# Reading substitutions in a minibinder for a YdeI/OmpD-associated protein

How can a small helical protein complement a surface where aromatic and sulfur-containing side chains lie among positive charges and exposed loop backbone? Covering nonpolar groups is generally favorable, but polar groups that lose their water need new partners. This is the problem posed by the target, a bacteriocin-protection, YdeI or OmpD-associated protein from Acetoanaerobium noterae.

The target sequence: MSKLIFRTNIININSWNIIHLPKAISNKLSSRGMLIIKARINNCIFEVELEPDGSGSHWFKVSDDFMDKIKANKNDEISIEFEETKWFKPQIPLDFIDSLEDENLLDAWDLLTTKAQWEWIRWIRFTKNEVTRQKRIKTACSMLQSGKKRPCCFDQTRCTQTHVCNSGVLLSK

The starting binder, 65 residues long: NDEEEGYKALSFFMKQENMIASLMLNEEAKEEAKKKAKEEGKEIAKNSKLAQEYLEDFLEWLKEI

Predicted starting complex, target first:
Amino acid sequence: MSKLIFRTNIININSWNIIHLPKAISNKLSSRGMLIIKARINNCIFEVELEPDGSGSHWFKVSDDFMDKIKANKNDEISIEFEETKWFKPQIPLDFIDSLEDENLLDAWDLLTTKAQWEWIRWIRFTKNEVTRQKRIKTACSMLQSGKKRPCCFDQTRCTQTHVCNSGVLLSK
Amino acid sequence: NDEEEGYKALSFFMKQENMIASLMLNEEAKEEAKKKAKEEGKEIAKNSKLAQEYLEDFLEWLKEI
């Protein structure tokens, strides 16, 4: 696995600190969909999901904790070194955990592959509407009860964090 | 059976979600795709209660796009 290096500024979108990959760097990746990367910035190392931007590249969030550790200034270019790494399981939102527990589906969920878990989470979050979100949680539980393991036909190349991708900020690049 | 018809309908609506979301920079194409998806979705959902529920969920999502 070869490491990739690029320089950019951190972008703030709706209170999130975002790093957007140049298309030339993104084109070297193994997938147009989500990936998990191990990144190094100023000798601080972390793992994070790399989300498609919906326009041929990728982005990732830099957590507030990591922002403090790297001591980056808002206007400074930073150097990012990264490589693709093994997938970690997604964090499950509390409302989804509650529904899985209520339906006795935690064991079925734990048996899913890591990628299948990410597909369900990303599909559920791909909406701004709380009513739609709750209906997607209900659908996921119903499908798991019937033995389905994936949300059929989920497009892995879609950006599913709508507050980032619908901002328009990443589309200008 | 109703579960299999529901699953087929869900698959159709997820493909429509993917396609419609890809058209965010082309308002005219997006609105035409939304109209076509509503028409086809109603036909697909005619014969299944579960499919009707998924149609309703899809129509709700369309309001935000």

All structures and outcomes here are computed, and none has been tested experimentally. Substitutions are always in the binder, and each variant is built from and compared with the working design, meaning the best so far.

## Y7Q and M14V

In the binder's first helix, Y7 rests against target M143, K148 and C152, and M14 against target W123, P151, C152 and F154. What happens with glutamine at 7 and valine at 14?

Predicted binding is reduced, and no reliable bound arrangement emerges. Losing an aromatic ring and shortening a nonpolar chain probably removes useful packing, though their effects cannot be separated.

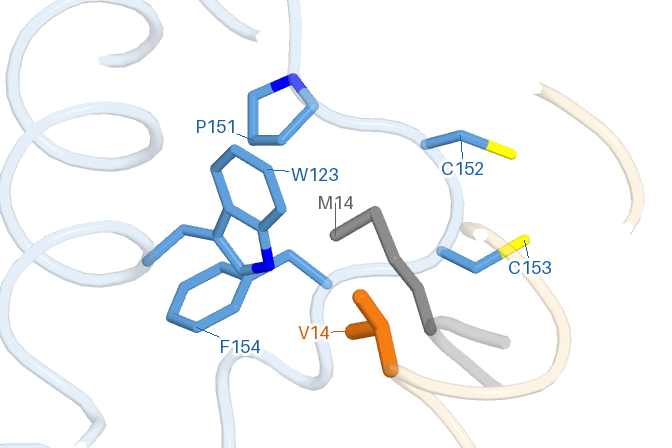
M14V beside target W123, P151, C152, C153 and F154, with the old side chain gray, the new one orange and target residues blue. Only one of the repeated predictions is pictured each time, with dashes for its possible hydrogen bonds; the description keeps to bonds found in a majority of the models.

## L10M and W61I

Binder L10 touches target W123, T139 and M143. In the third helix, W61 lies against target F126 and T132 and hydrogen-bonds to the F126 backbone. How do methionine and isoleucine, respectively, compare?

The variant scores below the starting design and cannot be placed with confidence. Isoleucine lacks tryptophan's broad ring and its NH donor, a plausible cost, but the more flexible methionine may contribute.

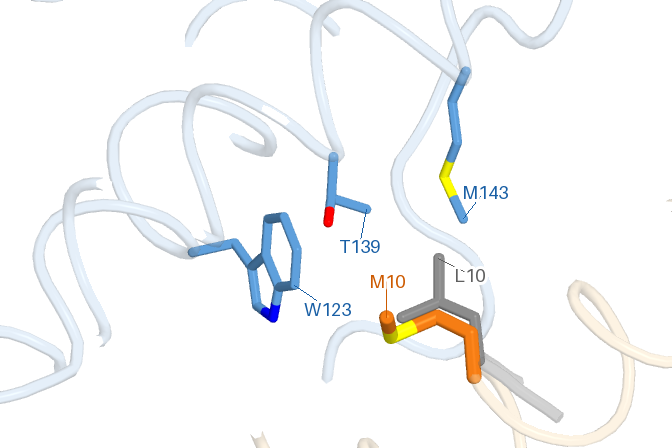
L10M with target W123, T139 and M143.

## E17D and N18E

In the first helix, E17 hydrogen-bonds to target W123 and forms a salt bridge with R136. Binder N18 bonds to the backbone of target C153 and touches D155. What follows from a shorter acid at 17 and a new acid at 18?

Predicted affinity falls, leaving the binding geometry uncertain. Aspartate may not reach the old partners, and glutamate may be repelled by target D155.

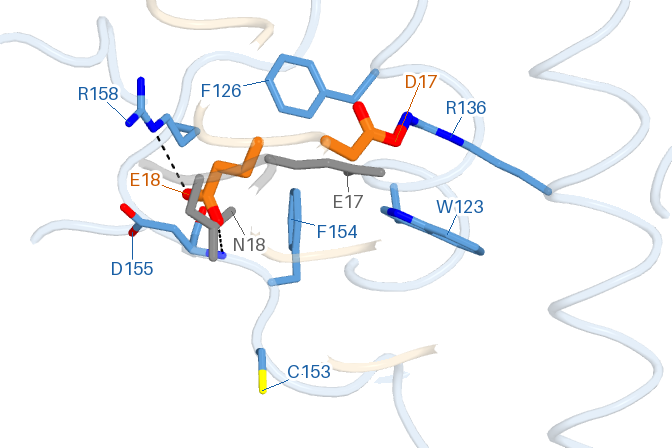
N18E and E17D among target W123, R136, C153, D155 and R158.

## S11R and E64D

Binder S11, in the first helix, only grazes target C152 and C153. Near the end of the third helix, E64 touches target T127 and K128, hydrogen-bonding to T127 and the K128 backbone. What do arginine at 11 and aspartate at 64 do?

Predicted binding is improved, and this becomes the working design. R11 settles against target C152, while D64 touches target N129 and bonds to its backbone. Binder E60 also gains packing against N129. Arginine's reach may help, but this comparison alone cannot assign the credit.

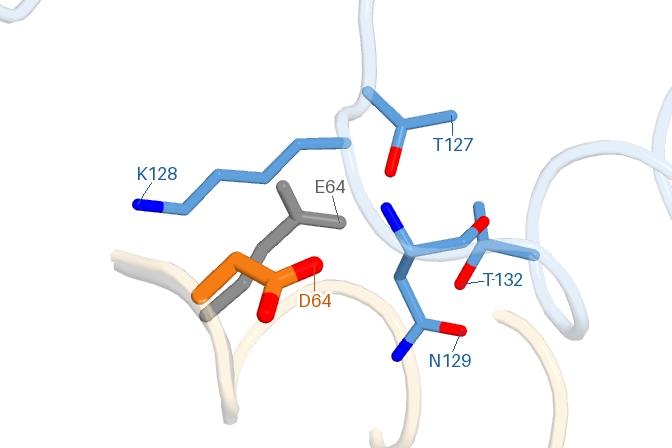
E64D near target T127, K128, N129 and T132.

## E17Y and Y54Q

In the working design, E17 pairs with target R136, and Y54, in the third helix, touches target T139. How does the binder fare with tyrosine at 17 and glutamine at 54?

It scores far below the working design, with no dependable placement on the target. Neutral tyrosine cannot preserve the salt bridge, a likely penalty, although removing the ring at 54 could matter too.

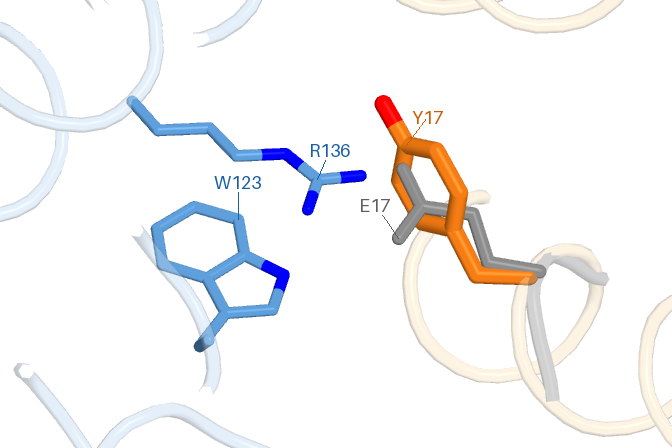
E17Y with target W123 and R136, the variant laid onto the earlier design's pose.

## D64E

Binder D64 contacts target N129 and bonds to its backbone. What is the effect of restoring glutamate while keeping R11?

Predicted affinity rises, and the substitution is carried forward. E64 regains its contacts with target T127 and K128 and still bonds to the N129 backbone, although binder E60 loses its packing there. The extra methylene seems to position the acid better along this loop. The working design now differs from the start only by S11R, so that substitution is itself expected to help.

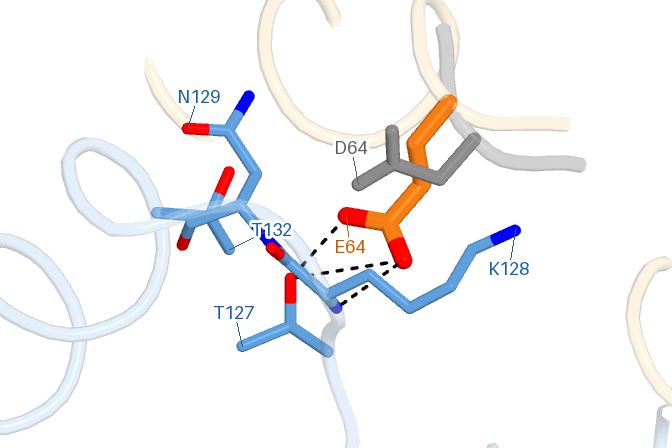
D64E alongside target T127, K128, N129 and T132.

## E17Q and Y54L

Binder E17 now bonds to target W123, touches F126 and pairs with R136, while binder Y54 meets target T139. What if they become glutamine and leucine?

Predicted binding is greatly reduced. Q17 only brushes target W123 and R136, whereas L54 still meets T139. Among other shifts, binder E56 gains a salt bridge to target K135 and binder W61 loses target T132. Since glutamine is about the size of glutamate, the missing charge is a natural suspect, but Y54L may share the blame.

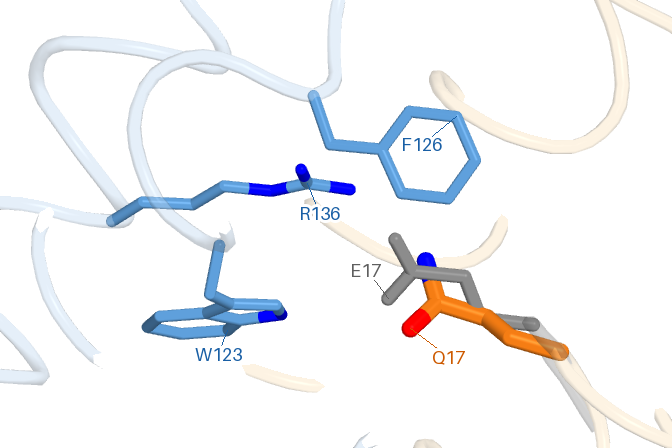
E17Q with target W123, F126 and R136.

## N18R

Binder N18 hydrogen-bonds to target R158 and the C153 backbone, and rests against D155. How does arginine do here?

This substitution is expected to hurt badly, and the complex is no longer modelled with confidence. Although target D155 offers an opposite charge, arginine is probably too long for the space asparagine occupies, and target R158 may repel it.

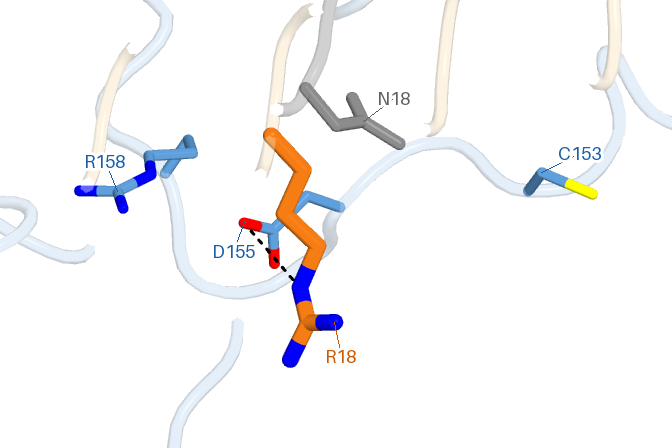
N18R near target C153, D155 and R158.

## K15S

In the first helix, K15 lies against target C153. What comes of replacing it with serine?

Predicted affinity falls steeply. S15 makes no lasting contact with the target, and binder E60 loses its contact with target V131. Lysine's long hydrocarbon stem may supply packing that serine cannot, though these modest contact changes do not fully explain so large a drop.

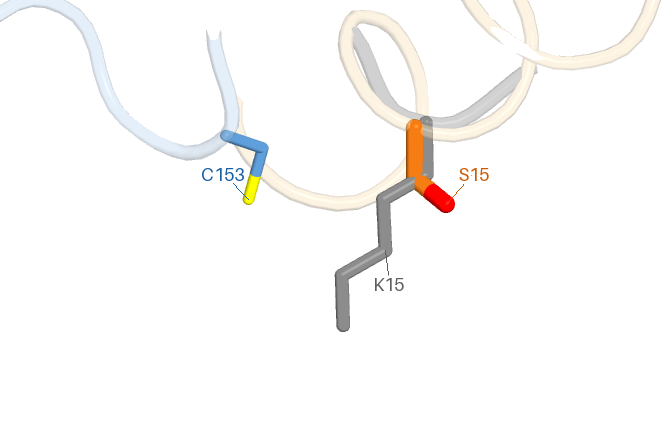
K15S beside target C153.

## D57E

Binder D57, in the third helix, lies against target K135 and forms a salt bridge with it. What does lengthening this acid do?

The variant scores far below the working design. E57 touches target W123, K135 and R136, bonds to T139, and switches its salt bridge from K135 to R136. Binder M14 and W61 gain packing too, so the contacts offer no simple explanation. Perhaps the K135 pairing is especially valuable, or E57 competes with binder E17 for target R136.

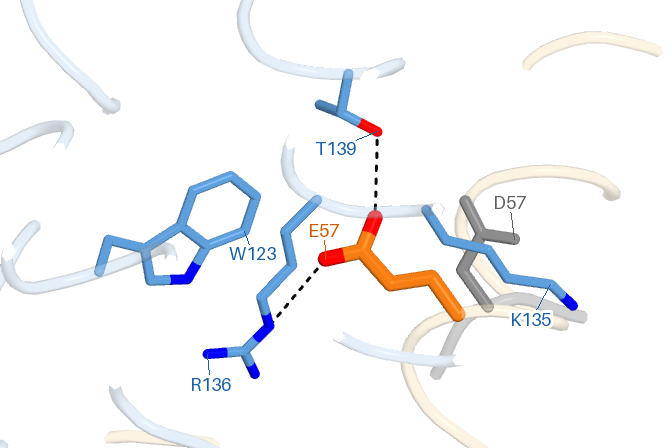
D57E among target W123, K135, R136 and T139.

## R11S and I44F

Binder R11 touches target C152 and C153, while I44, in the second helix, has no persistent target contact. What results from returning to serine at 11 and placing phenylalanine at 44?

Predicted binding is greatly improved, giving a new working design. S11 touches target C152, and F44 also lacks a persistent target contact. Binder E3, L10 and M14 gain packing against target S146, W123 and F154, respectively, while M14 loses target C152 and E60 loses target V131.

Only I44F now separates this design from the start, so it accounts for the predicted gain over that sequence. The ring may alter how the binder's helices fit together and thereby adjust the binding face.

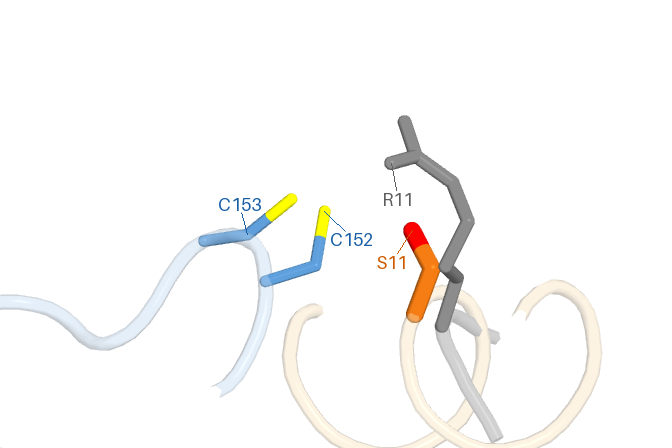
R11S with target C152 and C153.

## K15L and N18M

Binder K15 touches target C153, and binder N18 now bonds to target R158 and the backbones of C153 and D155. How do the nonpolar replacements leucine and methionine perform?

Predicted affinity drops sharply, and no trustworthy pose is found. Methionine cannot reproduce the amide's hydrogen bonds, which may leave the target loop without polar partners. Leucine's share is unknown.

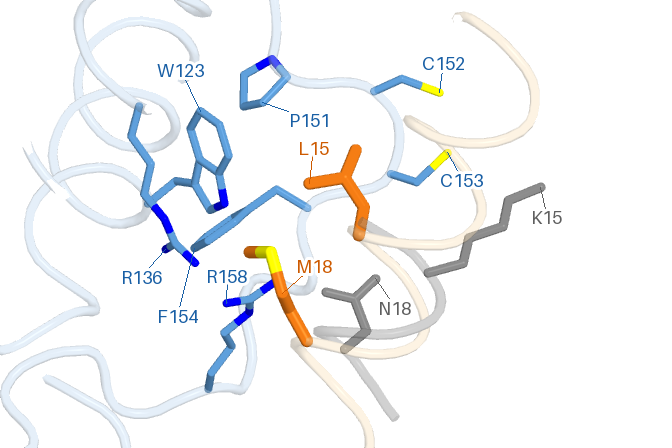
N18M and K15L near target C152, C153, F154 and R158, the variant laid onto the earlier design's pose.

## L10K and K15L

Binder L10 sits against target W123, T139 and M143, and binder K15 against target C153. What happens when leucine and lysine trade places?

The swap scores far below the working design, and its placement is uncertain. Overall composition is unchanged, but a charge now faces a largely nonpolar patch, where shedding water would probably be costly. K15L may add to the loss.

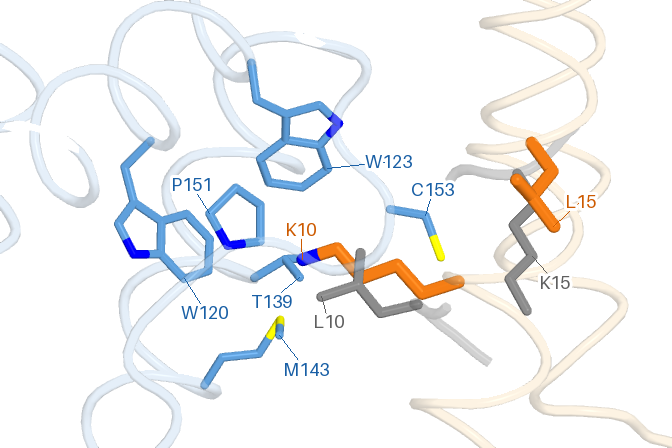
L10K and K15L with target W123, T139, M143 and C153.

## K15I and W61N

Binder K15 meets target C153, while binder W61 covers target F126 and T132 and bonds to the F126 backbone. What is expected from isoleucine at 15 and asparagine at 61?

Together they are expected to hurt greatly, and the binder finds no well-defined position. Asparagine can donate a hydrogen bond but lacks tryptophan's reach and surface, and branched isoleucine may fit poorly where lysine lay.

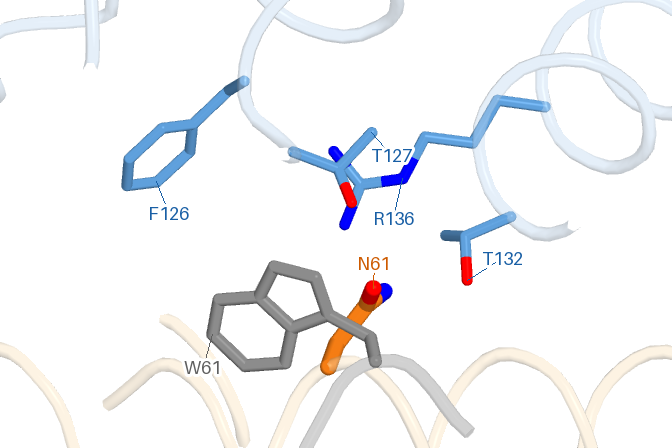
W61N near target F126, T127, T132 and R136.

## N18R and E64L

Binder N18 bonds to target C153, D155 and R158, and binder E64 to the target loop from T127 to N129. How does arginine at 18 fare alongside leucine at 64?

Predicted binding is strongly reduced, with no convincing arrangement of the complex. N18R alone is damaging in an earlier working design and may suffice here. Leucine also gives up the acid's ability to accept hydrogen bonds.

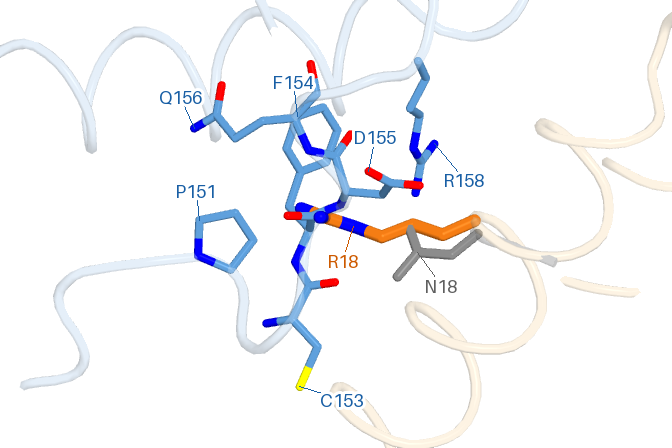
N18R beside target C153, F154, D155 and R158, the variant laid onto the earlier design's pose.

## D57G

Binder D57 still forms its salt bridge with target K135. What if glycine takes its place?

There is a large fall in predicted affinity. G57 scarcely reaches K135, and binder E60 loses its hydrogen bond to target N129. Glycine may loosen the helix, but it also shares with D57E the loss of the K135 salt bridge, suggesting that this pairing matters.

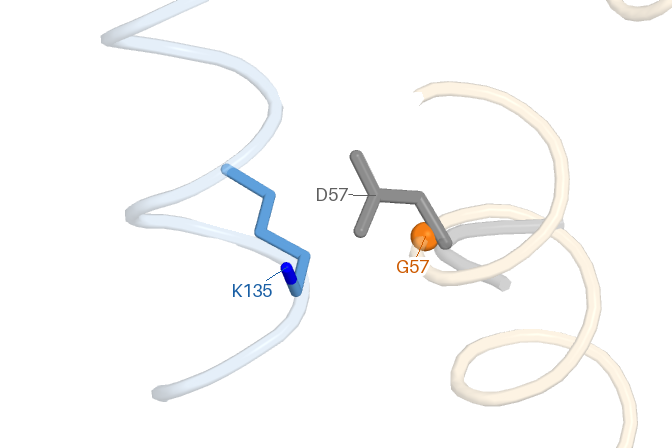
D57G with target K135.

## N18W

Binder N18 touches target D155 and hydrogen-bonds to R158 and the C153 and D155 backbones. How does tryptophan compare?

It scores far below the working design. W18 keeps the C153 backbone bond and spreads across target F126, F154, D155, R158 and T160, but the hydrogen bonds to D155 and R158 disappear. Binder E17 loses its salt bridge to target R158, and binder M24 moves from target F126 to C165 and N166. Added packing apparently cannot repay the disruption of a polar network suited to a small amide.

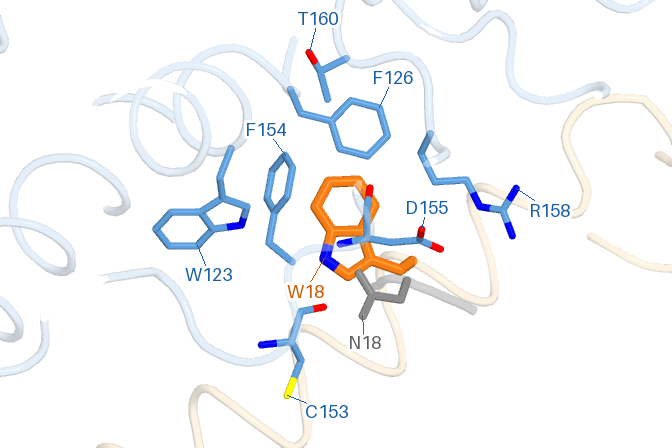
N18W among target F126, C153, F154, D155, R158 and T160.

## K15W and W61I

Binder K15 rests on target C153, and binder W61 on target F126 and T132. What follows when tryptophan appears at 15 and gives way to isoleucine at 61?

Predicted binding is much reduced, and the new contacts cannot be reliably read. Every variant that replaces W61 fares poorly, consistent with a need for its ring and its bond to the target backbone, but each also carries another substitution.

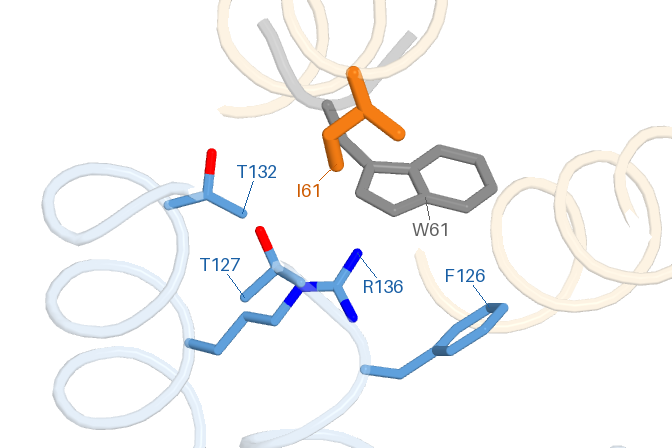
W61I with target F126, T127, T132 and R136, the variant laid onto the earlier design's pose.

## E17W and A21R

Binder E17 bonds to target W123 and pairs with R136 and R158. Both it and binder A21, a helical turn away, touch target F126 and R158. What do tryptophan at 17 and arginine at 21 bring?

Predicted affinity falls a long way, and the binder is modelled in a different pose. W17 touches target K89 and bonds to the P90 backbone, while R21 touches target F88, P90 and Q91 and bonds to the K89 backbone. Removing an acid while adding bulk and positive charge near target R158 probably makes the original site unfavorable.

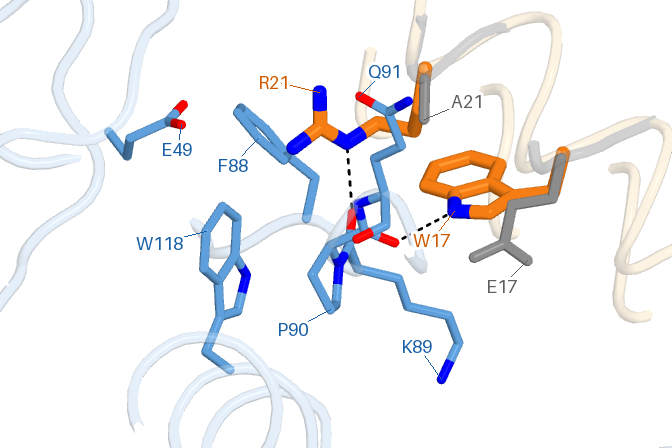
E17W and A21R near target F88, K89, P90 and Q91, with the earlier binder laid onto the variant's pose.

## The design carrying I44F

The best design overall retains only I44F. It scores far above the start, and its interface is predicted with confidence.

Its sequence: NDEEEGYKALSFFMKQENMIASLMLNEEAKEEAKKKAKEEGKEFAKNSKLAQEYLEDFLEWLKEI

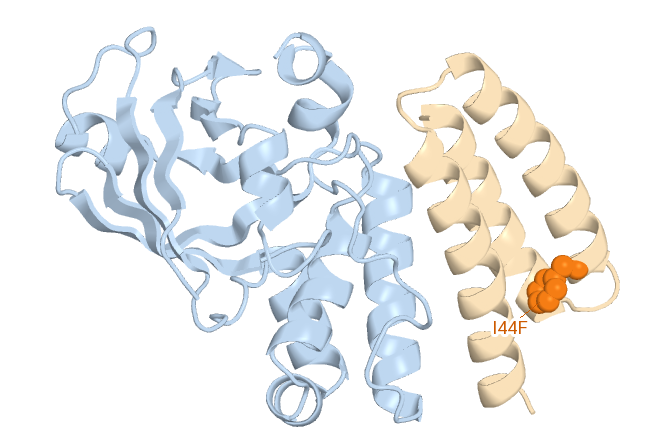
The whole final complex, with the target pale blue, the binder pale orange and the side chain changed by I44F shown as orange spheres.

## What this target wants from a binder

The predictions favor a first helix with a nonpolar stretch followed by precisely sized polar groups. Binder Y7, L10 and M14 cover the patch around target W123, M143 and P151 to F154, though the evidence for each comes from paired substitutions. Lysine is favored at 15, beside target C153. Glutamate at 17 reaches target W123, R136 and R158, and the small amide of N18 bonds to the neighboring target loop.

On the third helix, they favor a short acid at 57 for target K135, tryptophan at 61 for target F126 and T132, and the longer acid at 64 for target T127 to N129. Phenylalanine is preferred at 44 despite having no steady contact with the target.

The modelled results argue against enlarging 18, trimming 15 to serine, and lengthening or removing the side chain at 57. More tentatively, they discourage a charge at 10, a neutral residue at 17 and a smaller one at 61. Additional contacts appear to be a poor trade here when they displace well-placed hydrogen bonds and salt bridges.